Our target is VapC, a tRNA(fMet)-specific endonuclease from Methanomicrobia, and the sequence we use may cover just one domain of it. Our binder is a nanobody of 116 residues. All the structures and binding effects we will look at are computed, and none has been measured.

Here is the target: MKSYKPMVAVDTSAIVKWFKIEENRESALKLRSWTEEGEITLVISAILPSECARGLKKAGWENKEIYEALDLLDRITNLCAIDLIPVDRLVVKSAQALVVEQNLYSADAIHAATAILTGSDFFVSSDAHHTKKSLEEYMENKGVKVLKLSEIERIEEE

And here is the starting nanobody: QVQLQESGGGLVQAGGSLRLSCAASGNTSSINAMGWYRQAPGKEREFVAGIHRERTNYADSVKGRFTISRDNAKNTVYLQMNSLKPEDTAVYYCAAKFPNEFSDYWGQGTQVTVSS

Predicted complex (target, then binder):
Amino acid sequence: MKSYKPMVAVDTSAIVKWFKIEENRESALKLRSWTEEGEITLVISAILPSECARGLKKAGWENKEIYEALDLLDRITNLCAIDLIPVDRLVVKSAQALVVEQNLYSADAIHAATAILTGSDFFVSSDAHHTKKSLEEYMENKGVKVLKLSEIERIEEE
Amino acid sequence: QVQLQESGGGLVQAGGSLRLSCAASGNTSSINAMGWYRQAPGKEREFVAGIHRERTNYADSVKGRFTISRDNAKNTVYLQMNSLKPEDTAVYYCAAKFPNEFSDYWGQGTQVTVSS
Repeated sequence: MKSYKPMVAVDTSAIVKWFKIEENRESALKLRSWTEEGEITLVISAILPSECARGLKKAGWENKEIYEALDLLDRITNLCAIDLIPVDRLVVKSAQALVVEQNLYSADAIHAATAILTGSDFFVSSDAHHTKKSLEEYMENKGVKVLKLSEIERIEEE
Repeated sequence: QVQLQESGGGLVQAGGSLRLSCAASGNTSSINAMGWYRQAPGKEREFVAGIHRERTNYADSVKGRFTISRDNAKNTVYLQMNSLKPEDTAVYYCAAKFPNEFSDYWGQGTQVTVSS
């Protein structure tokens, strides 16, 4: 049993699997269970709900279904150990440096910056959206261990 | 509340084919997505295939061999499994999801055994 509660930052690619039946959904649902049980603190950027909406739209979901999913996300964010992090000036400046130095899309840089600035223990992305090696090394030098969604069992080992 | 019943499992030689069916009953009109999972002895349950409306997706291990389809008139999804391998041996579970719930509804499972 861990002696403290890990902070686990996630990007949208991991969380969207809470809503879609697709590969590695079971690992994403495990993150949700750990969050609901208070075993971890989940760290998400304030842009994540809007990105989820876009992801579901691109997946062909009807508008009503998307709003139902967003309501569900709002409820779990309000009821559980989830830190919703605003995109303030400090996050923006950190993300800008990541865009320039790591050649990232702005949203990806915001998620990475959020993980670093909150001092999160882990940063989790889907296996298909896995963080490139140079960013992974940078984040690990800052104390944030980068995991694929398929690797989240390693959180329990540490 | 929805109930799911799988059928079509059995014993088949490698290279053969099977078609699994999952009939949904109860409150089926709001089902958002359906899919198939499988669990081999001593392993965790893993995703096989999913369907939402006309969109399908597959685990890499089954792409090109398995096809998921849906008959909306019968509230039934199918898994056509071709070119079966011994590694496909597992209990296959049907799952259904509503858009306003995180949890899936599960069937009882149907055994598929592929002999070499």

We number sequentially along each chain, without an antibody numbering scheme. The site on the target combines two loop stretches, Lys20 to Glu23 and Gly60 to Glu62, with neighboring helices. These carry hydrophobic residues such as Trp18, Phe19, Leu72 and Ile76, alongside charged ones such as Arg25, Arg32, Glu65 and Glu68. Each variant is made from the best design so far, which we call the parent, and is compared with it.

## Pro99Met

We begin in the binder's CDR3, where Pro99 rests against the target's Glu65 and Glu68. The Pro99Met variant is thought to leave the nanobody about as able to bind as before. Methionine reaches the same glutamates, while the binder's Lys97 loses a hydrogen bond to the backbone of target Phe19. The longer side chain seems to offer no net gain, and we keep the parent.

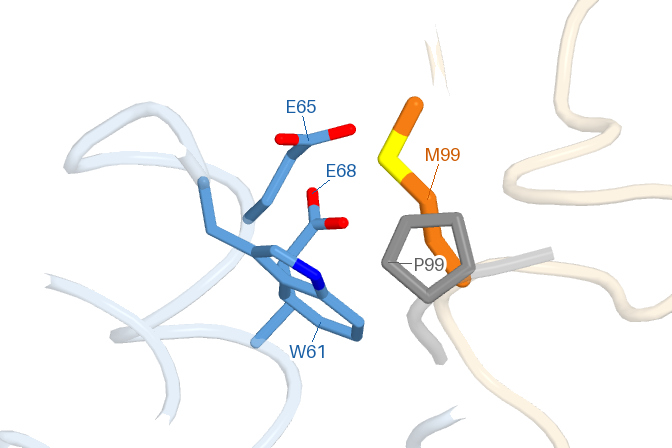
Pro99Met is shown near target Trp61, Glu65 and Glu68, with the old side chain in gray, the new one in orange and the target's residues in blue. These views use one predicted model apiece and draw its polar contacts as dashes; the description keeps to bonds found in a majority of the models.

## Phe102Asp

Further along CDR3, Phe102 nestles among the target's Trp18, Phe19, Arg32, Leu72 and Ile76. The Phe102Asp variant is predicted to bind less tightly than the parent. Aspartate forms a salt bridge with target Arg32, but it gives up Trp18, Phe19 and Ile76 and lies near the like charge of Glu36. A salt bridge is probably poor compensation for taking a ring out of a largely hydrophobic patch, so phenylalanine stays.

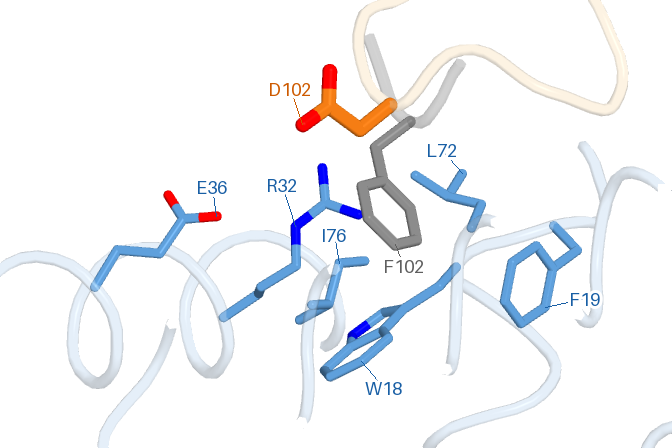
Phe102Asp is shown with target Trp18, Phe19, Arg32, Glu36, Leu72 and Ile76.

## Ala33Glu

In CDR1, the small Ala33 touches only the target's Ile21. According to the model, Ala33Glu likely favors complex formation. Glutamate keeps that contact, extends to target Trp61, and hydrogen-bonds to both Trp61 and the Ile21 backbone. It thus links the two target loops, which plausibly outweighs the hydrogen bond that binder Asn32 loses to target Glu65. This becomes our parent.

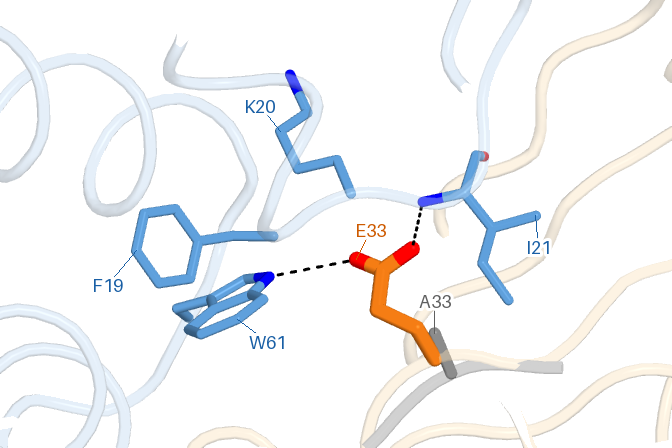
Ala33Glu is shown with target Phe19, Lys20, Ile21 and Trp61.

## His52Phe

His52, in CDR2, lies against the target's Trp61 and hydrogen-bonds to the backbone of Gly60. We expect the His52Phe variant to be roughly as capable of binding as the parent. Phenylalanine cannot make the hydrogen bond, but it packs against both of those residues. The two effects may cancel, and we stay with histidine.

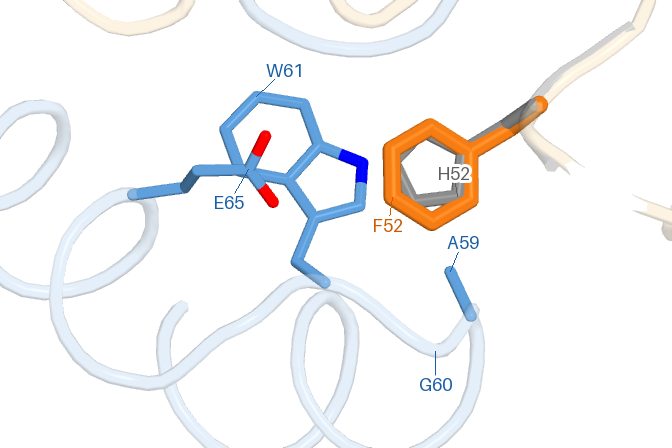
His52Phe is shown with target Ala59, Gly60, Trp61 and Glu65.

## Asn32Lys/Glu33Met

Now we change neighbors in CDR1 together. Asn32 touches the target's Trp61 and Glu65, while Glu33 hydrogen-bonds to its Ile21 and Trp61. The Asn32Lys/Glu33Met variant is computed to bind far less tightly than the parent. The model cannot place it on the target with confidence, so we have no contacts to interpret. Methionine lacks glutamate's carboxylate and lysine may be too long here, but we cannot apportion the blame. We drop both.

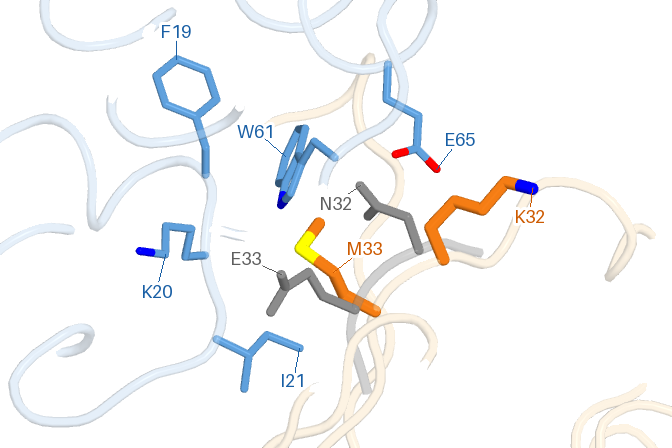
Asn32Lys/Glu33Met is shown with target Phe19, Lys20, Ile21, Trp61 and Glu65.

## Pro99Glu

In the current parent, CDR3's Pro99 touches target Trp61 as well as Glu65 and Glu68. Pro99Glu is predicted to disfavor complex formation. The new glutamate finds a salt bridge with target Lys64, but it loses Trp61 and brings negative charge close to both target glutamates. Since uncharged methionine was tolerated here, repulsion is a reasonable explanation. The parent stands.

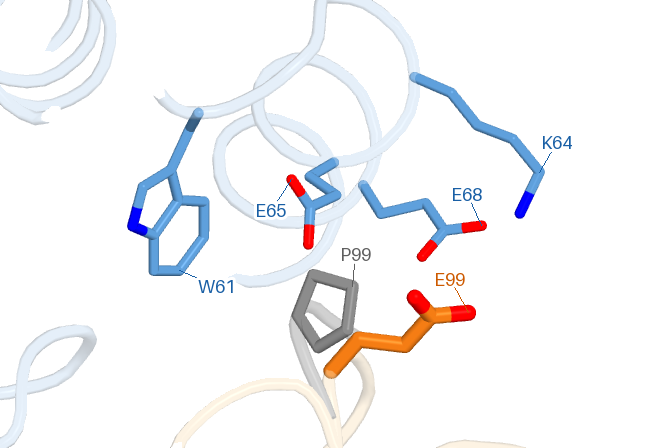
Pro99Glu is shown with target Trp61, Lys64, Glu65 and Glu68.

## Asn32Thr/Asp104Glu

Here we pair CDR1's Asn32, beside target Trp61 and Glu65, with CDR3's Asp104, which forms a salt bridge to target Arg25. The Asn32Thr/Asp104Glu variant is thought to be less able to bind. Both new residues keep their partners, so the local contacts hardly explain it. Elsewhere, binder Arg55 and Lys97 lose hydrogen bonds to the backbone of target Ala59 and Phe19, respectively, perhaps reflecting a small shift in fit. Neither substitution is kept.

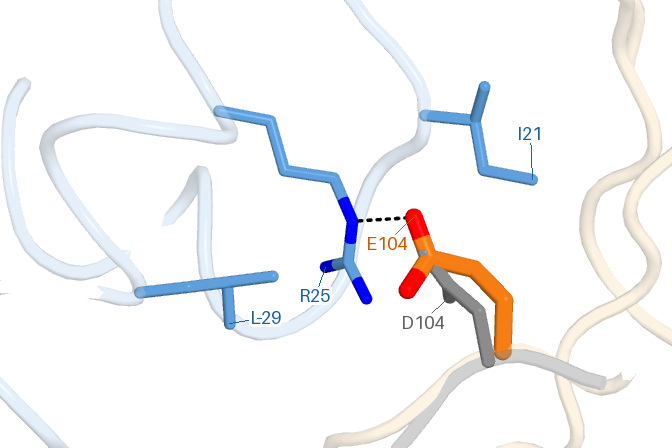
Asp104Glu is shown with target Ile21, Arg25 and Leu29.

## Tyr58Phe/Ser103Leu

These positions lie at the fringe: Tyr58 in CDR2 only grazes target Glu23, and Ser103 in CDR3 only grazes target Arg32. Predicted binding for Tyr58Phe/Ser103Leu is about as tight as for the parent. Phenylalanine remains marginal, and leucine finds no lasting partner. Extra hydrophobicity presumably does little without a surface to bury it against, and we move on with the same parent.

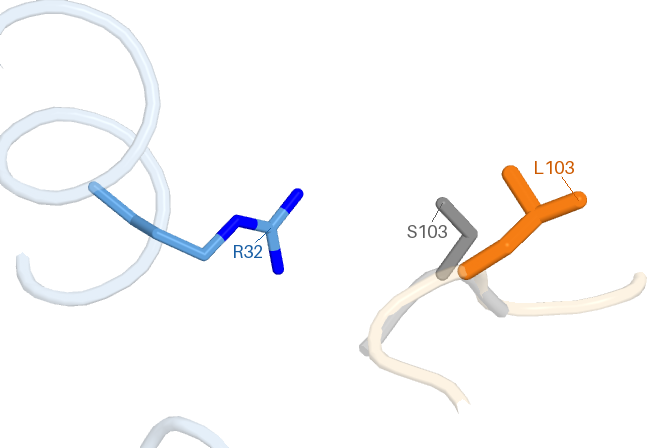
Ser103Leu is shown with target Arg32.

## Asn32Tyr

This time we change Asn32 alone, at its CDR1 position against target Trp61 and Glu65. The calculation suggests that Asn32Tyr strongly disfavors complex formation. Tyrosine retains Glu65 but loses Trp61, and the binder's Lys97 no longer hydrogen-bonds to target Phe19. New contacts appear elsewhere, including a salt bridge from binder Arg53 to target Glu65, but the ring may be too bulky to preserve the fit. We retain asparagine.

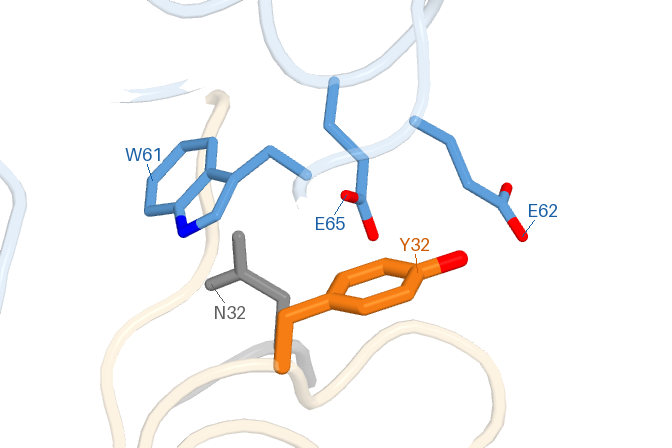
Asn32Tyr is shown with target Trp61, Glu62 and Glu65.

## Glu33Ala/Pro99Ala

Next we put alanine in place of Glu33, which links target Ile21 and Trp61, and Pro99, which touches target Trp61, Glu65 and Glu68. The Glu33Ala/Pro99Ala variant is expected to be about as able to bind as the parent. Both positions lose Trp61, and the glutamate's hydrogen bonds vanish, while binder Asn32 regains its bond to target Glu65. Because Glu33 helped earlier, the tie hints that Ala99 makes up for its removal. The parent is unchanged.

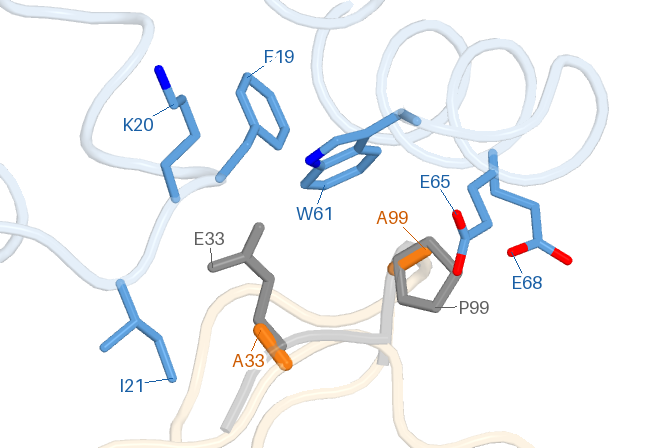
Glu33Ala/Pro99Ala is shown with target Phe19, Lys20, Ile21, Trp61, Glu65 and Glu68.

## Arg53Lys/Pro99Ala

Arg53, in CDR2, forms a salt bridge with target Glu62, and we replace it along with Pro99, which sits by target Trp61, Glu65 and Glu68. The Arg53Lys/Pro99Ala variant is modelled as binding more tightly than the parent. Lysine preserves the salt bridge, alanine keeps proline's partners, and binder Asn32 again hydrogen-bonds to target Glu65. That bond appears in both Ala99 variants, so alanine may let the loops settle better, though neither substitution is tested alone. We carry both forward.

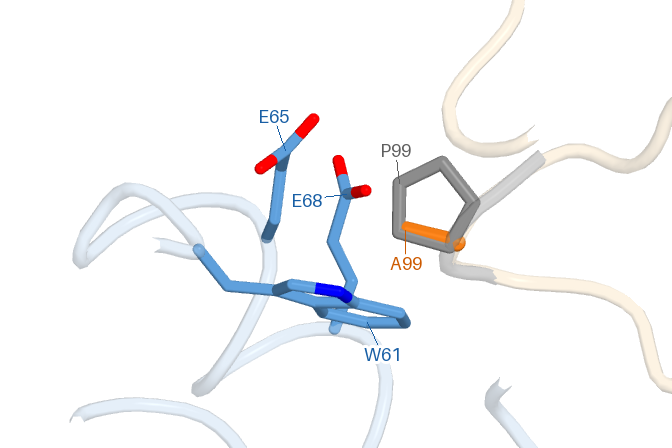
Pro99Ala is shown with target Trp61, Glu65 and Glu68.

## Lys53Tyr/Asn100Lys

The binder's Lys53 now pairs with target Glu62, while Asn100 in CDR3 leans on target Glu68. In the prediction, Lys53Tyr/Asn100Lys likely works against complex formation. Tyrosine still touches Glu62 but cannot form a salt bridge, and the new lysine touches Glu68 without forming one. The lost charge pair is a plausible cause, although the substitution at 100 may contribute. We keep the parent.

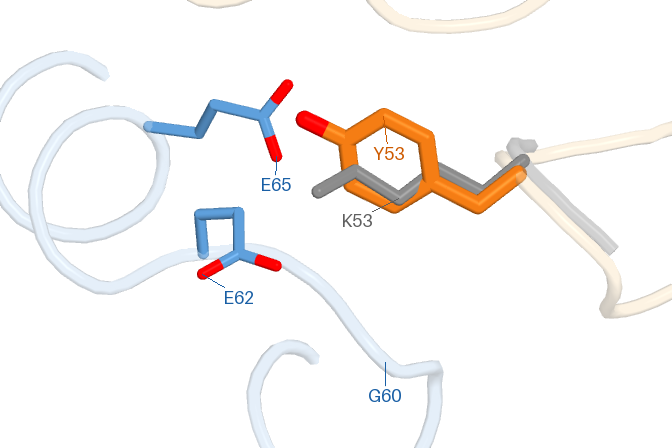
Lys53Tyr is shown with target Gly60, Glu62 and Glu65.

## His52Phe/Asn57Ser

Within CDR2, His52 now touches target Trp61 and hydrogen-bonds to Gly60 and Glu65, while Asn57 bonds to the backbone of target Ile21. The His52Phe/Asn57Ser variant is thought to leave binding ability much the same. Those hydrogen bonds disappear, and serine scarcely reaches the target. However, phenylalanine packs against target Gly60 and Trp61, and binder Lys53 picks up a bond to the Gly60 backbone, which may compensate. We adopt neither substitution.

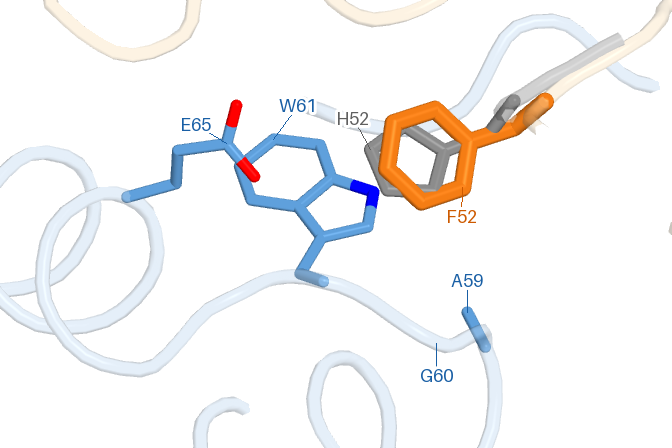
His52Phe is shown with target Ala59, Gly60, Trp61 and Glu65.

## Asn32Ile/Glu33Tyr

Back in CDR1, Asn32 hydrogen-bonds to target Glu65, and Glu33 to target Ile21 and Trp61. The Asn32Ile/Glu33Tyr variant has far weaker predicted binding than the parent. The new side chains touch the same neighbors but make none of those bonds. Binder Lys97 also loses its bond to target Phe19 and lies near the like charge of Arg25. Added bulk and lost polar contacts could both matter, and we discard the pair.

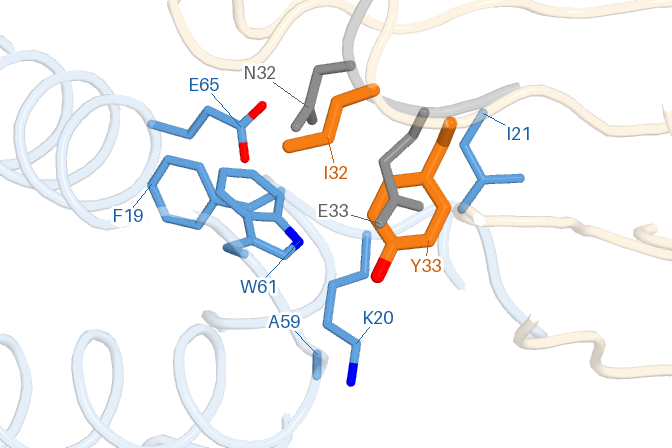
Asn32Ile/Glu33Tyr is shown with target Phe19, Lys20, Ile21, Ala59, Trp61 and Glu65.

## Ser103Asp

Ser103, in CDR3, makes only glancing contact with target Arg32. Ser103Asp is predicted to leave complex formation essentially unaffected. Aspartate does form a salt bridge with that arginine, but at the edge of an interface, water competes for both charges and the net reward can be small. Serine stays.

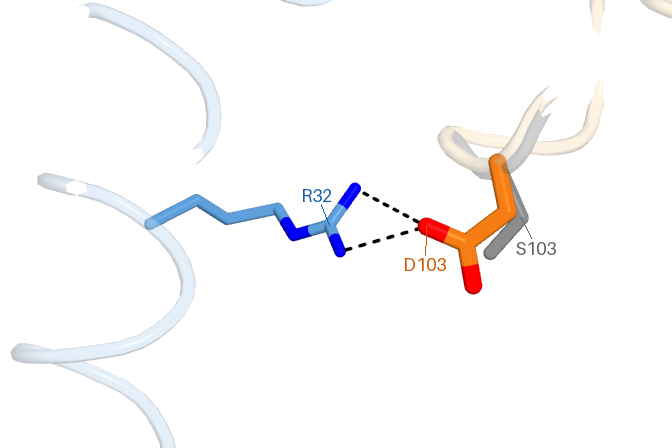
Ser103Asp is shown with target Arg32.

## Arg55Tyr/Asp104Asn

Arg55, in CDR2, lies over target Ala59 and Gly60 and hydrogen-bonds to the backbone of Lys58 and Ala59. Asp104, in CDR3, has its salt bridge to target Arg25. The Arg55Tyr/Asp104Asn variant is expected to be better able to bind. Tyrosine keeps the packing without the hydrogen bonds, and asparagine holds Arg25 through a hydrogen bond. Binder Tyr37 and Lys53 gain hydrogen bonds to target Glu26 and Gly60, respectively, and binder His52 now packs against Gly60. The gain may come from this closer overall fit, but we cannot credit either substitution alone. We keep both.

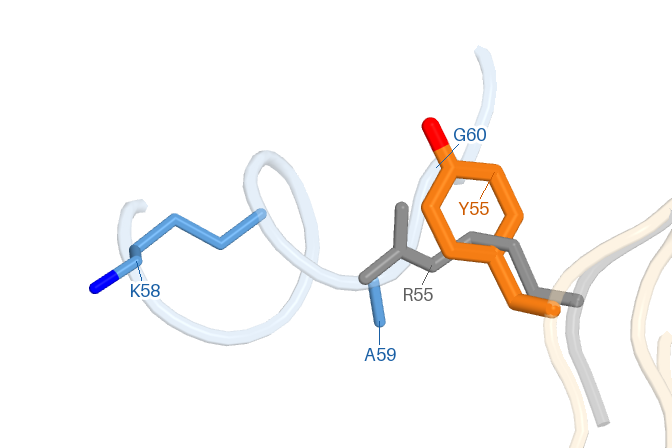
Arg55Tyr is shown with target Lys58, Ala59 and Gly60.

## The design and its target

That variant is our best overall. It carries Ala33Glu/Arg53Lys/Arg55Tyr/Pro99Ala/Asp104Asn, its modelled interface is confident, and it is predicted to bind far better than the starting nanobody.

Here is its sequence: QVQLQESGGGLVQAGGSLRLSCAASGNTSSINEMGWYRQAPGKEREFVAGIHKEYTNYADSVKGRFTISRDNAKNTVYLQMNSLKPEDTAVYYCAAKFANEFSNYWGQGTQVTVSS

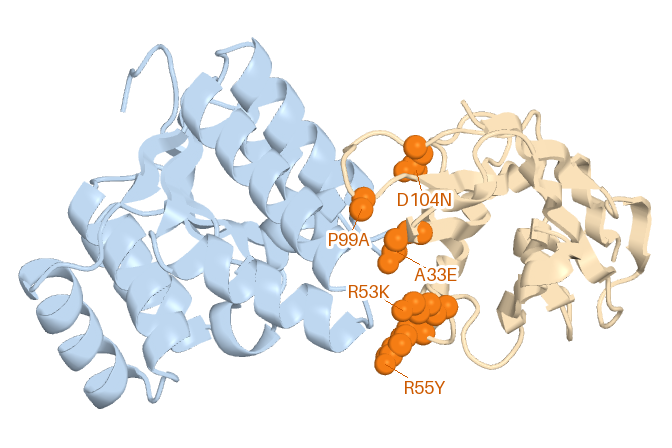
The whole final complex is shown with the target in pale blue, the binder in pale orange and the side chains that differ from the start as orange spheres.

So what does this target want? The predictions favor a hydrophobic ring at binder position 102, set among target Trp18, Phe19, Leu72 and Ile76. In CDR1, they favor asparagine at 32, beside target Trp61 and Glu65, and glutamate at 33, linking target Ile21 and Trp61. Binder Tyr37, Phe47 and Lys97 also contact Ile21, though we never vary them.

Around the target's Gly60 loop, the favored binder has histidine or phenylalanine at 52 and a positive residue at 53 facing Glu62. Small, neutral alanine at 99 is favored together with Lys53, and Tyr55 together with Asn104, whose partner is target Arg25. Binder positions 58 and 103 appear to matter little.

The predictions argue against an acid at binder position 102, or at 99 beside the target's glutamates. Above all, they argue against replacing the binder's Asn32: every variant that does so is predicted to bind less well, although only tyrosine is tested alone.